The surface we are looking at is mostly one helix, with acidic side chains toward one end and greasier ones toward the other, bordered by bits of strand and loop. It belongs to a RelE/ParE family toxin from a type II toxin-antitoxin system in Bacteroides, and our binder was a nanobody of 121 residues.

Here is the target: MGIIWDYEALDDLEDILCYIEVQFSMKEARLFRQQIVHVTRNLCEFPFLGKVEPLLEDFKEMELRSIPVDRLCKLIYAVMNDNVFIIALWDTRRNPKTLEQESKGRLR

And here is the starting nanobody: QVQLQESGGGLVQAGGSLRLSCAASGRISLFNTVGWYRQAPGKERELVATITSDDITNYADSVRGRFTIARDNAKNTVYLQMNSLNPEDTAVYYCNAYFESKSYGDNFDYWGQGTQVTVSS

Computed backbone of the complex, before any changes:
């Protein structure tokens, strides 16, 4: 299956990588990037590996799934027409209402 | 965390010039805004000059036309060229870097230790 990144999901990734570099190190930022590559490759082979995202179950237009990237961050995606569509990267420490509002807003 | 170190301060006569440098331990280009603040004895710390990631500069009215801020991303260094100095410019000068994370909804200020500038009459 192919991987398609929403532009706002790429912005999430860049912001998170910058945060990690400023707060911790370039090494930690590179490790996070490697984990993203690993997770997205797994989704190419096993698109339903992530669970249906409980916070987004009421979105009728498509089934939204999530998969952990690391202990604090998860990737929000959908499976559409033989592609995995990456919608958001989300830090689980953030307000769940914000996750719902931002993810649904990107799909409207 | 990124570390900031100022240099270039010292004693100078009125009308003279100094160039301050701020070396960062990481990539200065990651910050939304970098700049210089100063604190004179008995006064609050005040903004002197800032420069954004898009090269937009801002200066305090008291230094406009005399001071110039510049950023060198390749050297991870911020400069403050200070011309036509007067005794009222005497202060400790601090480098600042400001980072805002959209994903975390937080902002962060990083400060150097400061460098003393003294302008004699």
């Amino acid at each position: 299956m192919g991987i398609i990144w929403d532009y706002e999901a790429l912005d999430d990734l860049e912001d998170i990588l910058c945060y990690i570099e400023v707060q911790f190190s370039m090494k930690e930022a590179r490790l996070f990037r490697q984990q993203i590559v690993h997770v997205t490759r797994n989704l190419c082979e096993f698109p339903f590996l992530g669970k249906v995202e409980p916070l987004l179950e009421d979105f009728k237009e498509m089934e939204l799934r999530s998969i952990p990237v690391d202990r604090l961050c998860k990737l929000i995606y959908a499976v559409m027409n033989d592609n995995v569509f990456i919608i958001a990267l989300w830090d689980t420490r953030r307000n769940p209402k914000t996750l719902e509002q931002e993810s649904k807003g990107r799909l409207r | 965390q990124v570390q900031l170190q100022e240099s270039g301060g010292g004693l100078v006569q009125a009308g003279g010039s100094l160039r301050l440098s701020c070396a960062a331990s990481g990539r200065i280009s990651l910050f939304n805004t970098v700049g210089w603040y100063r604190q004179a004895p008995g006064k609050e710390r005040e903004l002197v000059a800032t420069i954004t990631s898009d090269d937009i500069t801002n200066y305090a009215d008291s230094v406009r036309g005399r001071f110039t801020i510049a950023r060198d991303n390749a050297k991870n260094t911020v400069y403050l060229q200070m011309n036509s100095l007067n005794p009222e410019d005497t202060a400790v000068y601090y480098c600042n870097a400001y980072f805002e994370s959209k994903s975390y909804g937080d902002n962060f200020d990083y400060w150097g230790q400061g460098t003393q500038v003294t302008v004699s009459s």

Nothing here was measured: the structures and the effects on binding are a prediction model's guesses, presumably sensible ones. Residues are numbered sequentially along each chain, without an antibody numbering scheme. A script chose the mutations, always in the binder, and made each variant from the best design so far, which I'll call the reference. Our first reference was the starting nanobody, which the model could not place on the target with confidence.

## Variant 1: R27L

We began in CDR1, trading a charged arginine, with no contacts we could trust, for leucine. Relative to the reference, R27L weakened the predicted association with the target. This variant had no reliable placement either, so contacts cannot tell us why. R27 stayed.

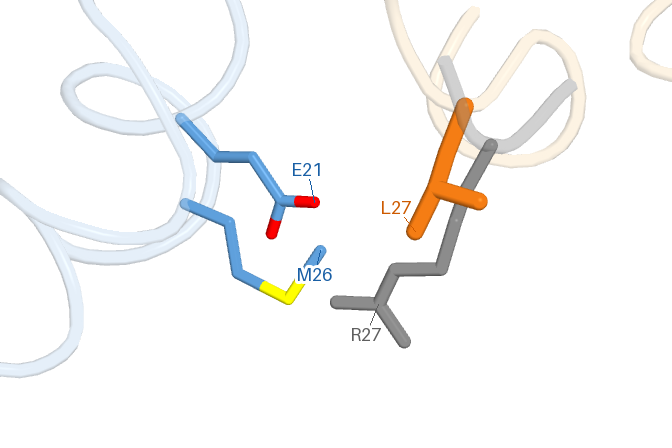
R27L near target E21 and M26, with the old side chain in gray, the new one in orange and target residues in blue. These views use one predicted model apiece and draw its polar contacts as dashes; a bond that most other predictions lack is treated as absent in the text.

## Variant 2: S103V and Y104V

Next, two CDR3 neighbors, neither with known partners, both became valine. The pair was a predicted gain for binding, and the nanobody now took up a definite position. Its V103 lay against target D12, D15 and I16, with backbone hydrogen bonds to D15 and R94, while its V104 rested on target Y19.

Valine restricts the backbone and offers a compact nonpolar surface, either of which may have helped, though we cannot divide the credit between the mutations. Both went into the new reference.

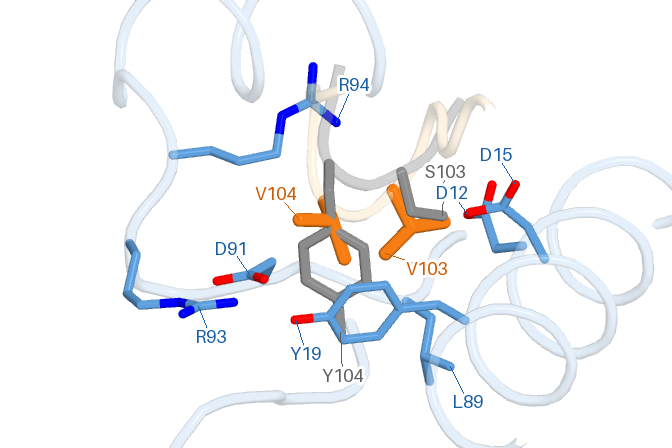
S103V and Y104V, with target residues including D12, D15, Y19 and R94.

## Variant 3: F99D

In CDR3, F99 pressed its ring against target C18, Y19 and V22, and here it became aspartate. At a quick look, F99D seemed to hurt predicted binding badly. The model no longer settled on a placement, plausibly because a short, charged side chain is costly to bury against a nonpolar patch. We kept F99.

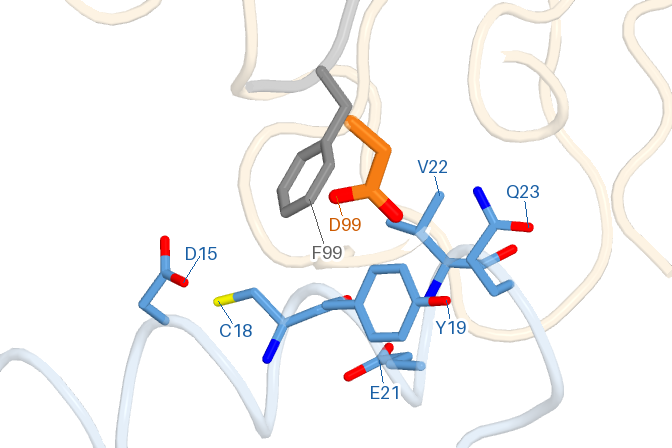
F99D laid onto the earlier design's pose, near target C18, Y19 and V22.

## Variant 4: L30I and S101D

Binder L30 touched target C18, E21 and V22, while binder S101 hydrogen-bonded to target D15 and sat against Y19. Once L30I and S101D were introduced, the nanobody became a much weaker binder in the prediction, with no dependable pose. An aspartate beside target D15 might be repelled, but isoleucine's different branching could also have mattered. Neither was kept.

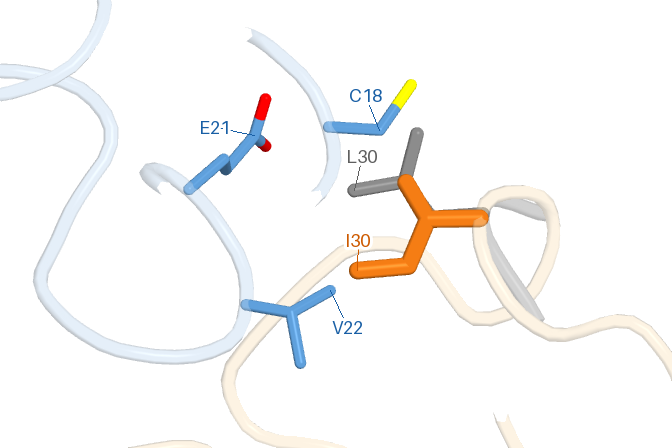
L30I laid onto the earlier design's pose, beside target C18, E21 and V22.

## Variant 5: F99W

What about tryptophan in place of the phenylalanine covering target C18, Y19 and V22? Relative to the reference, F99W greatly weakened the modelled association. The new contacts were too uncertain to read, but the double ring may have been too bulky for the site. The reference stood.

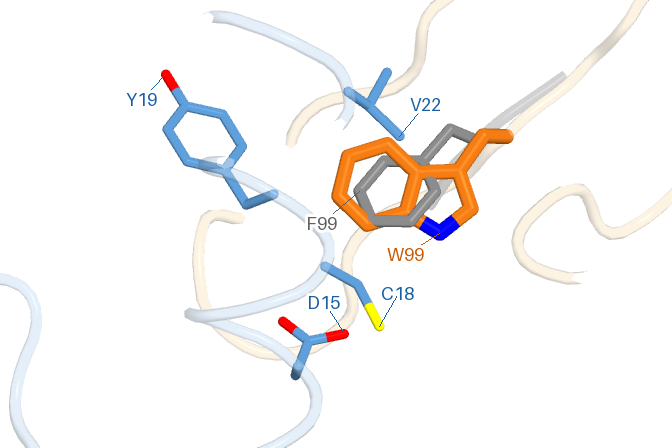
F99W with target D15, C18, Y19 and V22.

## Variant 6: L30F and S101Y

Here aromatic rings replaced both the leucine against target C18, E21 and V22 and the serine between target D15 and Y19. The combination was a large predicted loss for binding, and we dropped it. No trustworthy pose remained. Crowding is a reasonable guess, although this variant alone cannot say at which position.

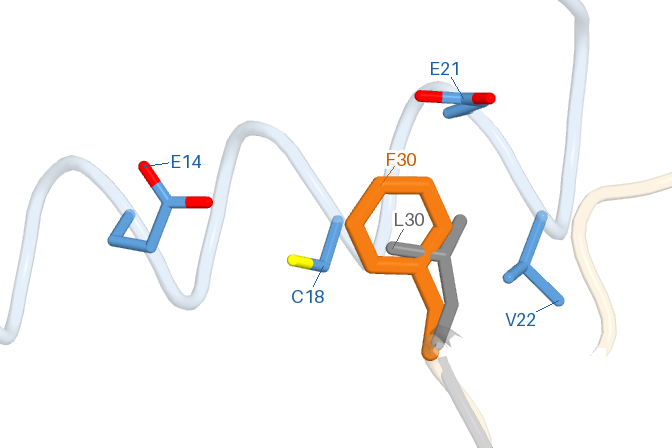
L30F laid onto the earlier design's pose, near target E14, C18, E21 and V22.

## Variant 7: Y110F

Binder Y110 leaned on target V22 and hydrogen-bonded to Q23, and this mutation removed its hydroxyl. On a quick pass, Y110F seemed neutral for predicted binding. The phenylalanine touched both V22 and Q23 without the hydrogen bond, and elsewhere binder L30 lost contact with target C18. The ring apparently supplied most of what this position offered. With no gain, we kept tyrosine.

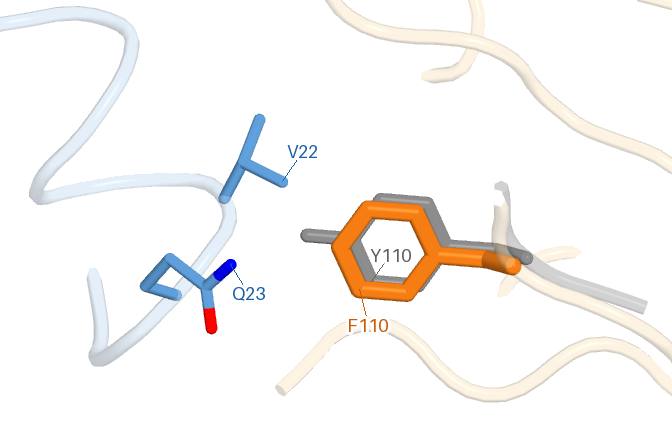
Y110F beside target V22 and Q23.

## Variant 8: V103N

Now asparagine replaced the valine that met target D12, D15 and I16 and bonded through its backbone to D15 and R94. With V103N in place, the nanobody was predicted to be a weaker binder, and its position became uncertain. A polar side chain may have suited target I16 less well, or held the loop less firmly. V103 stayed.

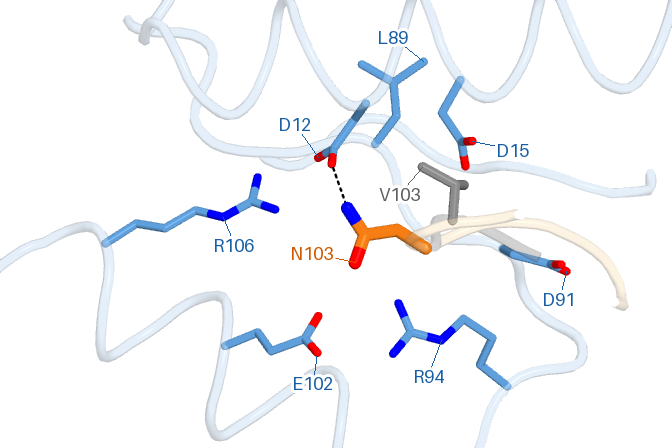
V103N among target residues including D12, D15, L89 and R94.

## Variant 9: S101G

This mutation stripped away the serine side chain, which hydrogen-bonded to target D15 and touched Y19. Compared with the reference, S101G sharply weakened the computed association, leaving no convincing placement. Glycine has no hydroxyl to offer and also loosens the backbone, and either could account for the loss. We retained S101.

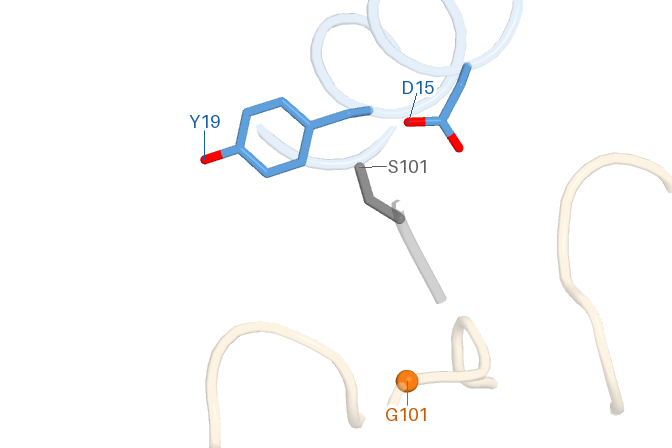
S101G laid onto the earlier design's pose, with target D15 and Y19.

## Variant 10: K102R

Binder K102 touched target D11 and D15, formed a salt bridge with D12, and made backbone hydrogen bonds to D15 and R94. It also sat near the like charge of target R106. Changing it to arginine was a gain for predicted binding.

R102 kept the salt bridge, the backbone bonds and that awkward positive neighbor. It now also lay against target D12 and hydrogen-bonded to the backbone of D11. Arginine's broad tip carries several donors, which probably let it engage more of this acidic stretch. This became the reference.

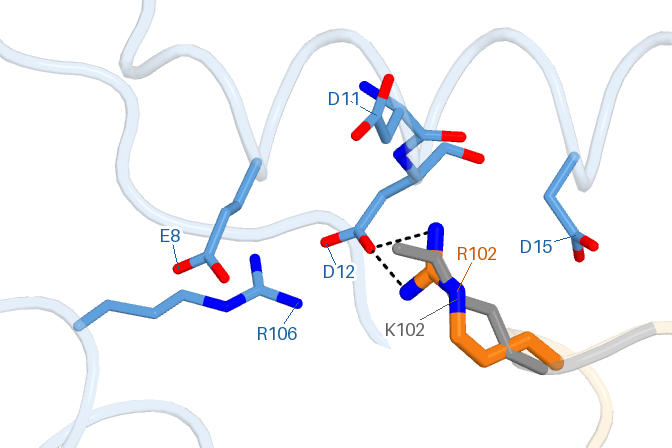
K102R with target E8, D11, D12, D15 and R106.

## Variant 11: F99Y

We returned to the ring on target C18, Y19 and V22, this time adding a hydroxyl. In brief, F99Y seemed to hurt modelled binding. Tyrosine preserved those contacts and even added hydrogen bonds to the target backbone at D15 and Y19, so the contacts don't explain the loss. Perhaps burying the hydroxyl cost more than its bonds repaid. F99 remained.

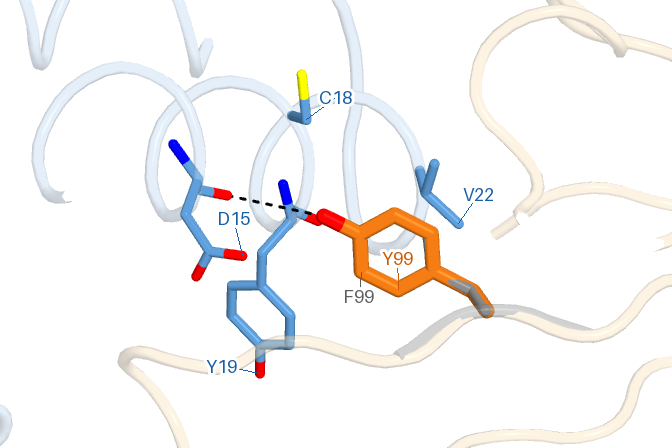
F99Y against target D15, C18, Y19 and V22.

## Variant 12: S101T

Threonine added a methyl group to the serine that bonded to target D15 and nestled by Y19. Once S101T was introduced, the nanobody became a far weaker binder by prediction, and could not be placed reliably. Having a hydroxyl was apparently not enough: the branch may have crowded the site or changed the loop's shape. Serine stayed.

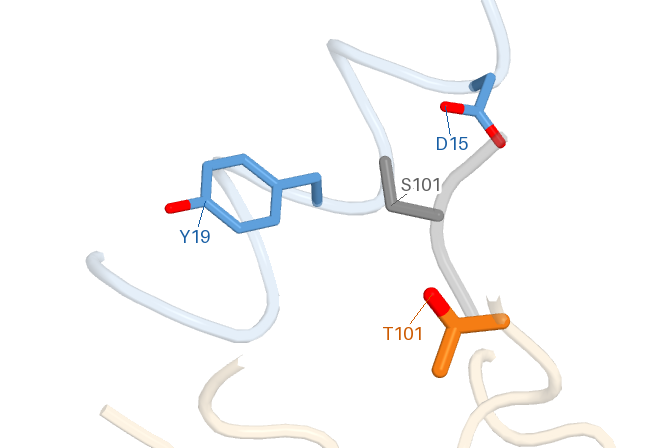
S101T laid onto the earlier design's pose, beside target D15 and Y19.

## Variant 13: F99M and S101N

Methionine replaced the ring over target C18, Y19 and V22, and asparagine replaced the serine at target D15 and Y19. Relative to the reference, the pair greatly weakened the predicted association, and no credible pose emerged. Losing the flat ring, enlarging the serine, or both could have been responsible. Neither mutation went forward.

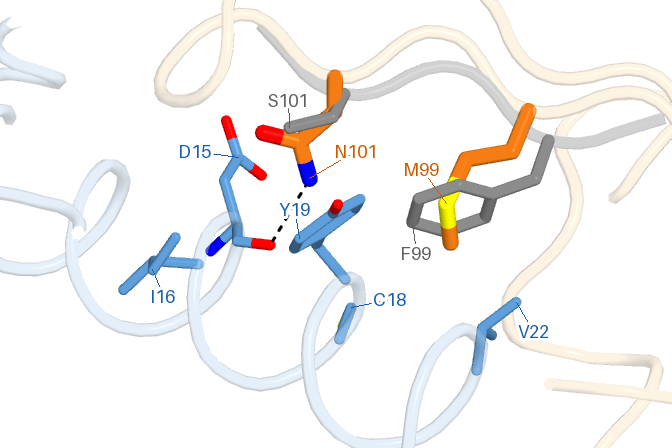
F99M and S101N with target D15, I16, C18, Y19 and V22.

## Variant 14: L30F

Now phenylalanine alone replaced the leucine touching target C18, E21 and V22. L30F was a computed loss for binding. The ring reached the same residues, so the contacts give no clear cause, though a poorer fit is possible. The larger loss in variant 6 hints that S101Y did harm of its own, albeit on an earlier reference. We kept L30.

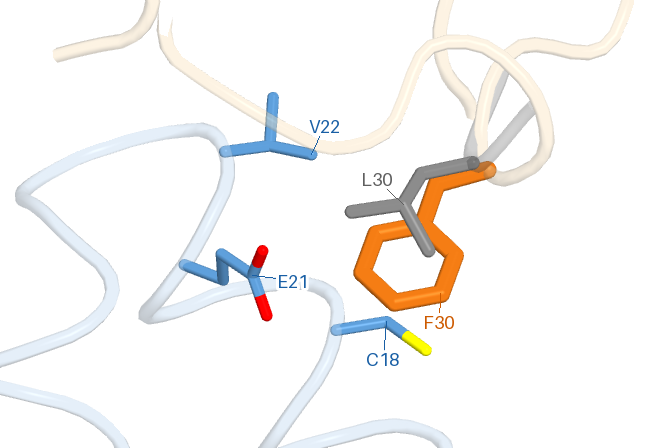
L30F against target C18, E21 and V22.

## Variant 15: F31L and S101G

Binder F31, which rested on target V22, became leucine, while the serine contacting target D15 and Y19 became glycine. At a glance, the pair seemed to hurt predicted binding severely, and the pose was unresolved. S101G had already caused a large loss alone, so we learned little about F31L. Both were discarded.

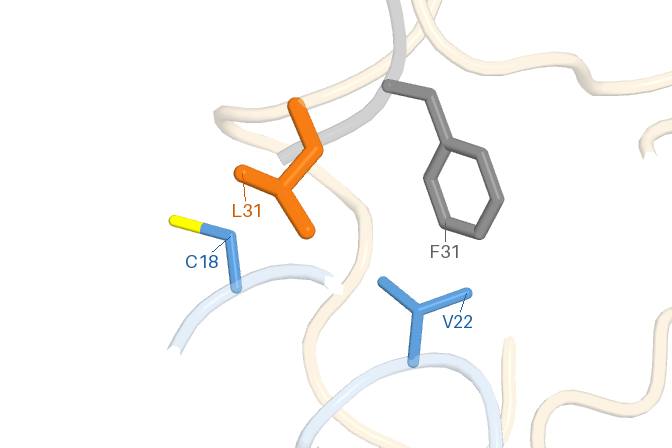
F31L laid onto the earlier design's pose, near target C18 and V22.

## Variant 16: L30A and V103L

One side chain shrank and another grew. In this reference, binder L30 met target C18, E21 and V22, while binder V103 touched target D12 and D15, with a backbone bond to D15. With both mutations introduced, the nanobody was expected to be a much weaker binder.

A30 reached only target C18. L103 added target I16 and L89, plus a backbone bond to R94. Elsewhere, binder R27 gained contact and a backbone bond with target E21, but binder V2 no longer rested against target V22, and binder R102 lost its backbone bond to target R94. Thinner coverage around V22 may have outweighed the additions, though neither mutation was tested alone. The reference held.

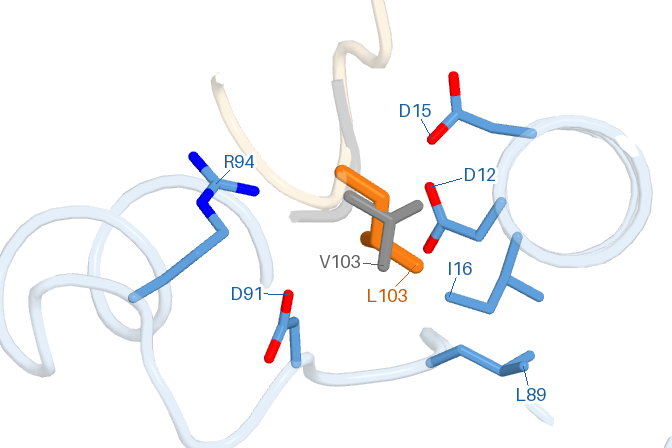
V103L among target D12, D15, I16, L89, D91 and R94.

## Variant 17: V104F

Binder V104 touched only target Y19, and here it became phenylalanine. Relative to the reference, V104F strengthened the predicted association. The ring kept Y19 and extended to target I16 and D91, spanning the helix and a nearby strand. It probably covered surface that valine was too short to reach. We carried F104 into the new reference.

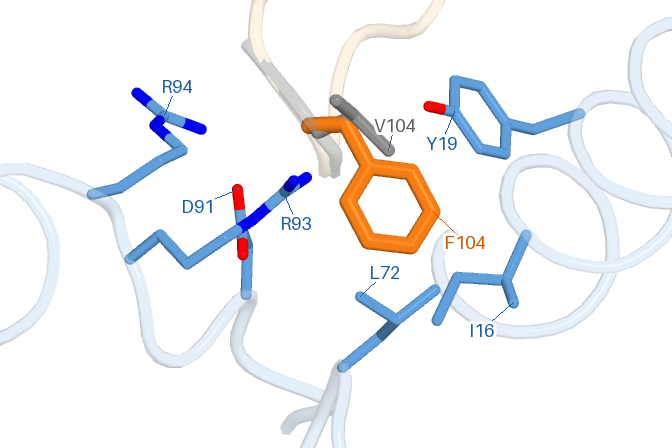
V104F with target residues including I16, Y19, L72 and D91.

## Variant 18: F99W

With R102 and F104 now present, tryptophan again replaced the binder's ring on target C18, Y19 and V22. F99W was a large loss for modelled binding, this time with a readable pose. W99 touched C18 and Y19 but missed V22.

Binder D106 gained a hydrogen bond to target Y19, while binder Q1 and V2 lost their backbone-to-backbone bonds with target F24 and V22, respectively. The bigger ring may have pushed the nanobody's N-terminus off the target. We stayed with F99.

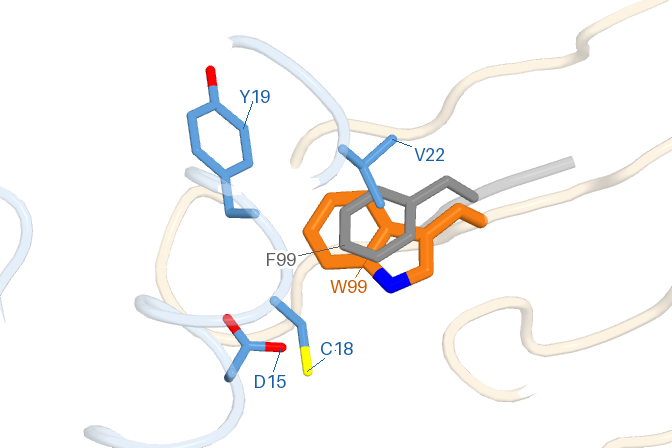
F99W beside target D15, C18, Y19 and V22.

## Variant 19: F99L

Leucine put a smaller nonpolar side chain where phenylalanine spanned target C18, Y19 and V22. On a quick reading, F99L seemed to hurt predicted binding. L99 touched only V22, and binder L30 also lost target C18. Leucine likely left the patch underfilled, and it was not kept.

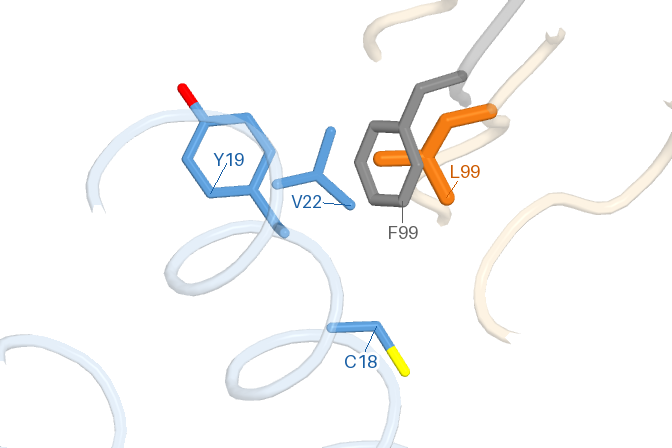
F99L with target C18, Y19 and V22.

## What the target wants

The best design was variant 17, carrying K102R, S103V and Y104F, the last reached by way of valine. It was predicted to bind far better than the start, with a moderately confident interface.

Here is its sequence: QVQLQESGGGLVQAGGSLRLSCAASGRISLFNTVGWYRQAPGKERELVATITSDDITNYADSVRGRFTIARDNAKNTVYLQMNSLNPEDTAVYYCNAYFESRVFGDNFDYWGQGTQVTVSS

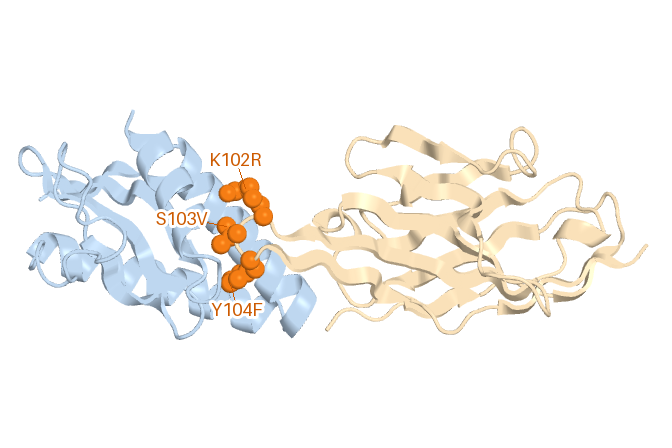
The whole final complex, with the target in pale blue, the binder in pale orange and the side chains that differ from the start as orange spheres.

So what did the predictions favor? At the acidic end of the helix, they favored arginine at binder position 102, pairing with target D12, and serine at 101, bonding to target D15. Beside those they preferred nonpolar side chains: valine at 103 against target I16, and phenylalanine at 104 across target I16, Y19 and D91. The binder backbone at 102 and 103 tied this loop to target D15 and R94.

Around target C18, Y19 and V22, they favored a close nonpolar fit, with phenylalanine at binder position 99 and leucine at 30. Binder F31, F108 and Y110 added rings nearby, and phenylalanine did about as well at 110. Binder R27 formed a salt bridge with target E21, and the binder's N-terminus bonded to the target backbone.

The predictions argue against removing or enlarging the side chain at binder position 101, where even threonine fared badly, and against changing the size or polarity of the ring at 99. They also disfavored asparagine at 103, phenylalanine at 30 and leucine at 27. Extra bulk paid off in the model at 104, where it reached new surface, while at 30, 99 and 101 the existing shapes did best.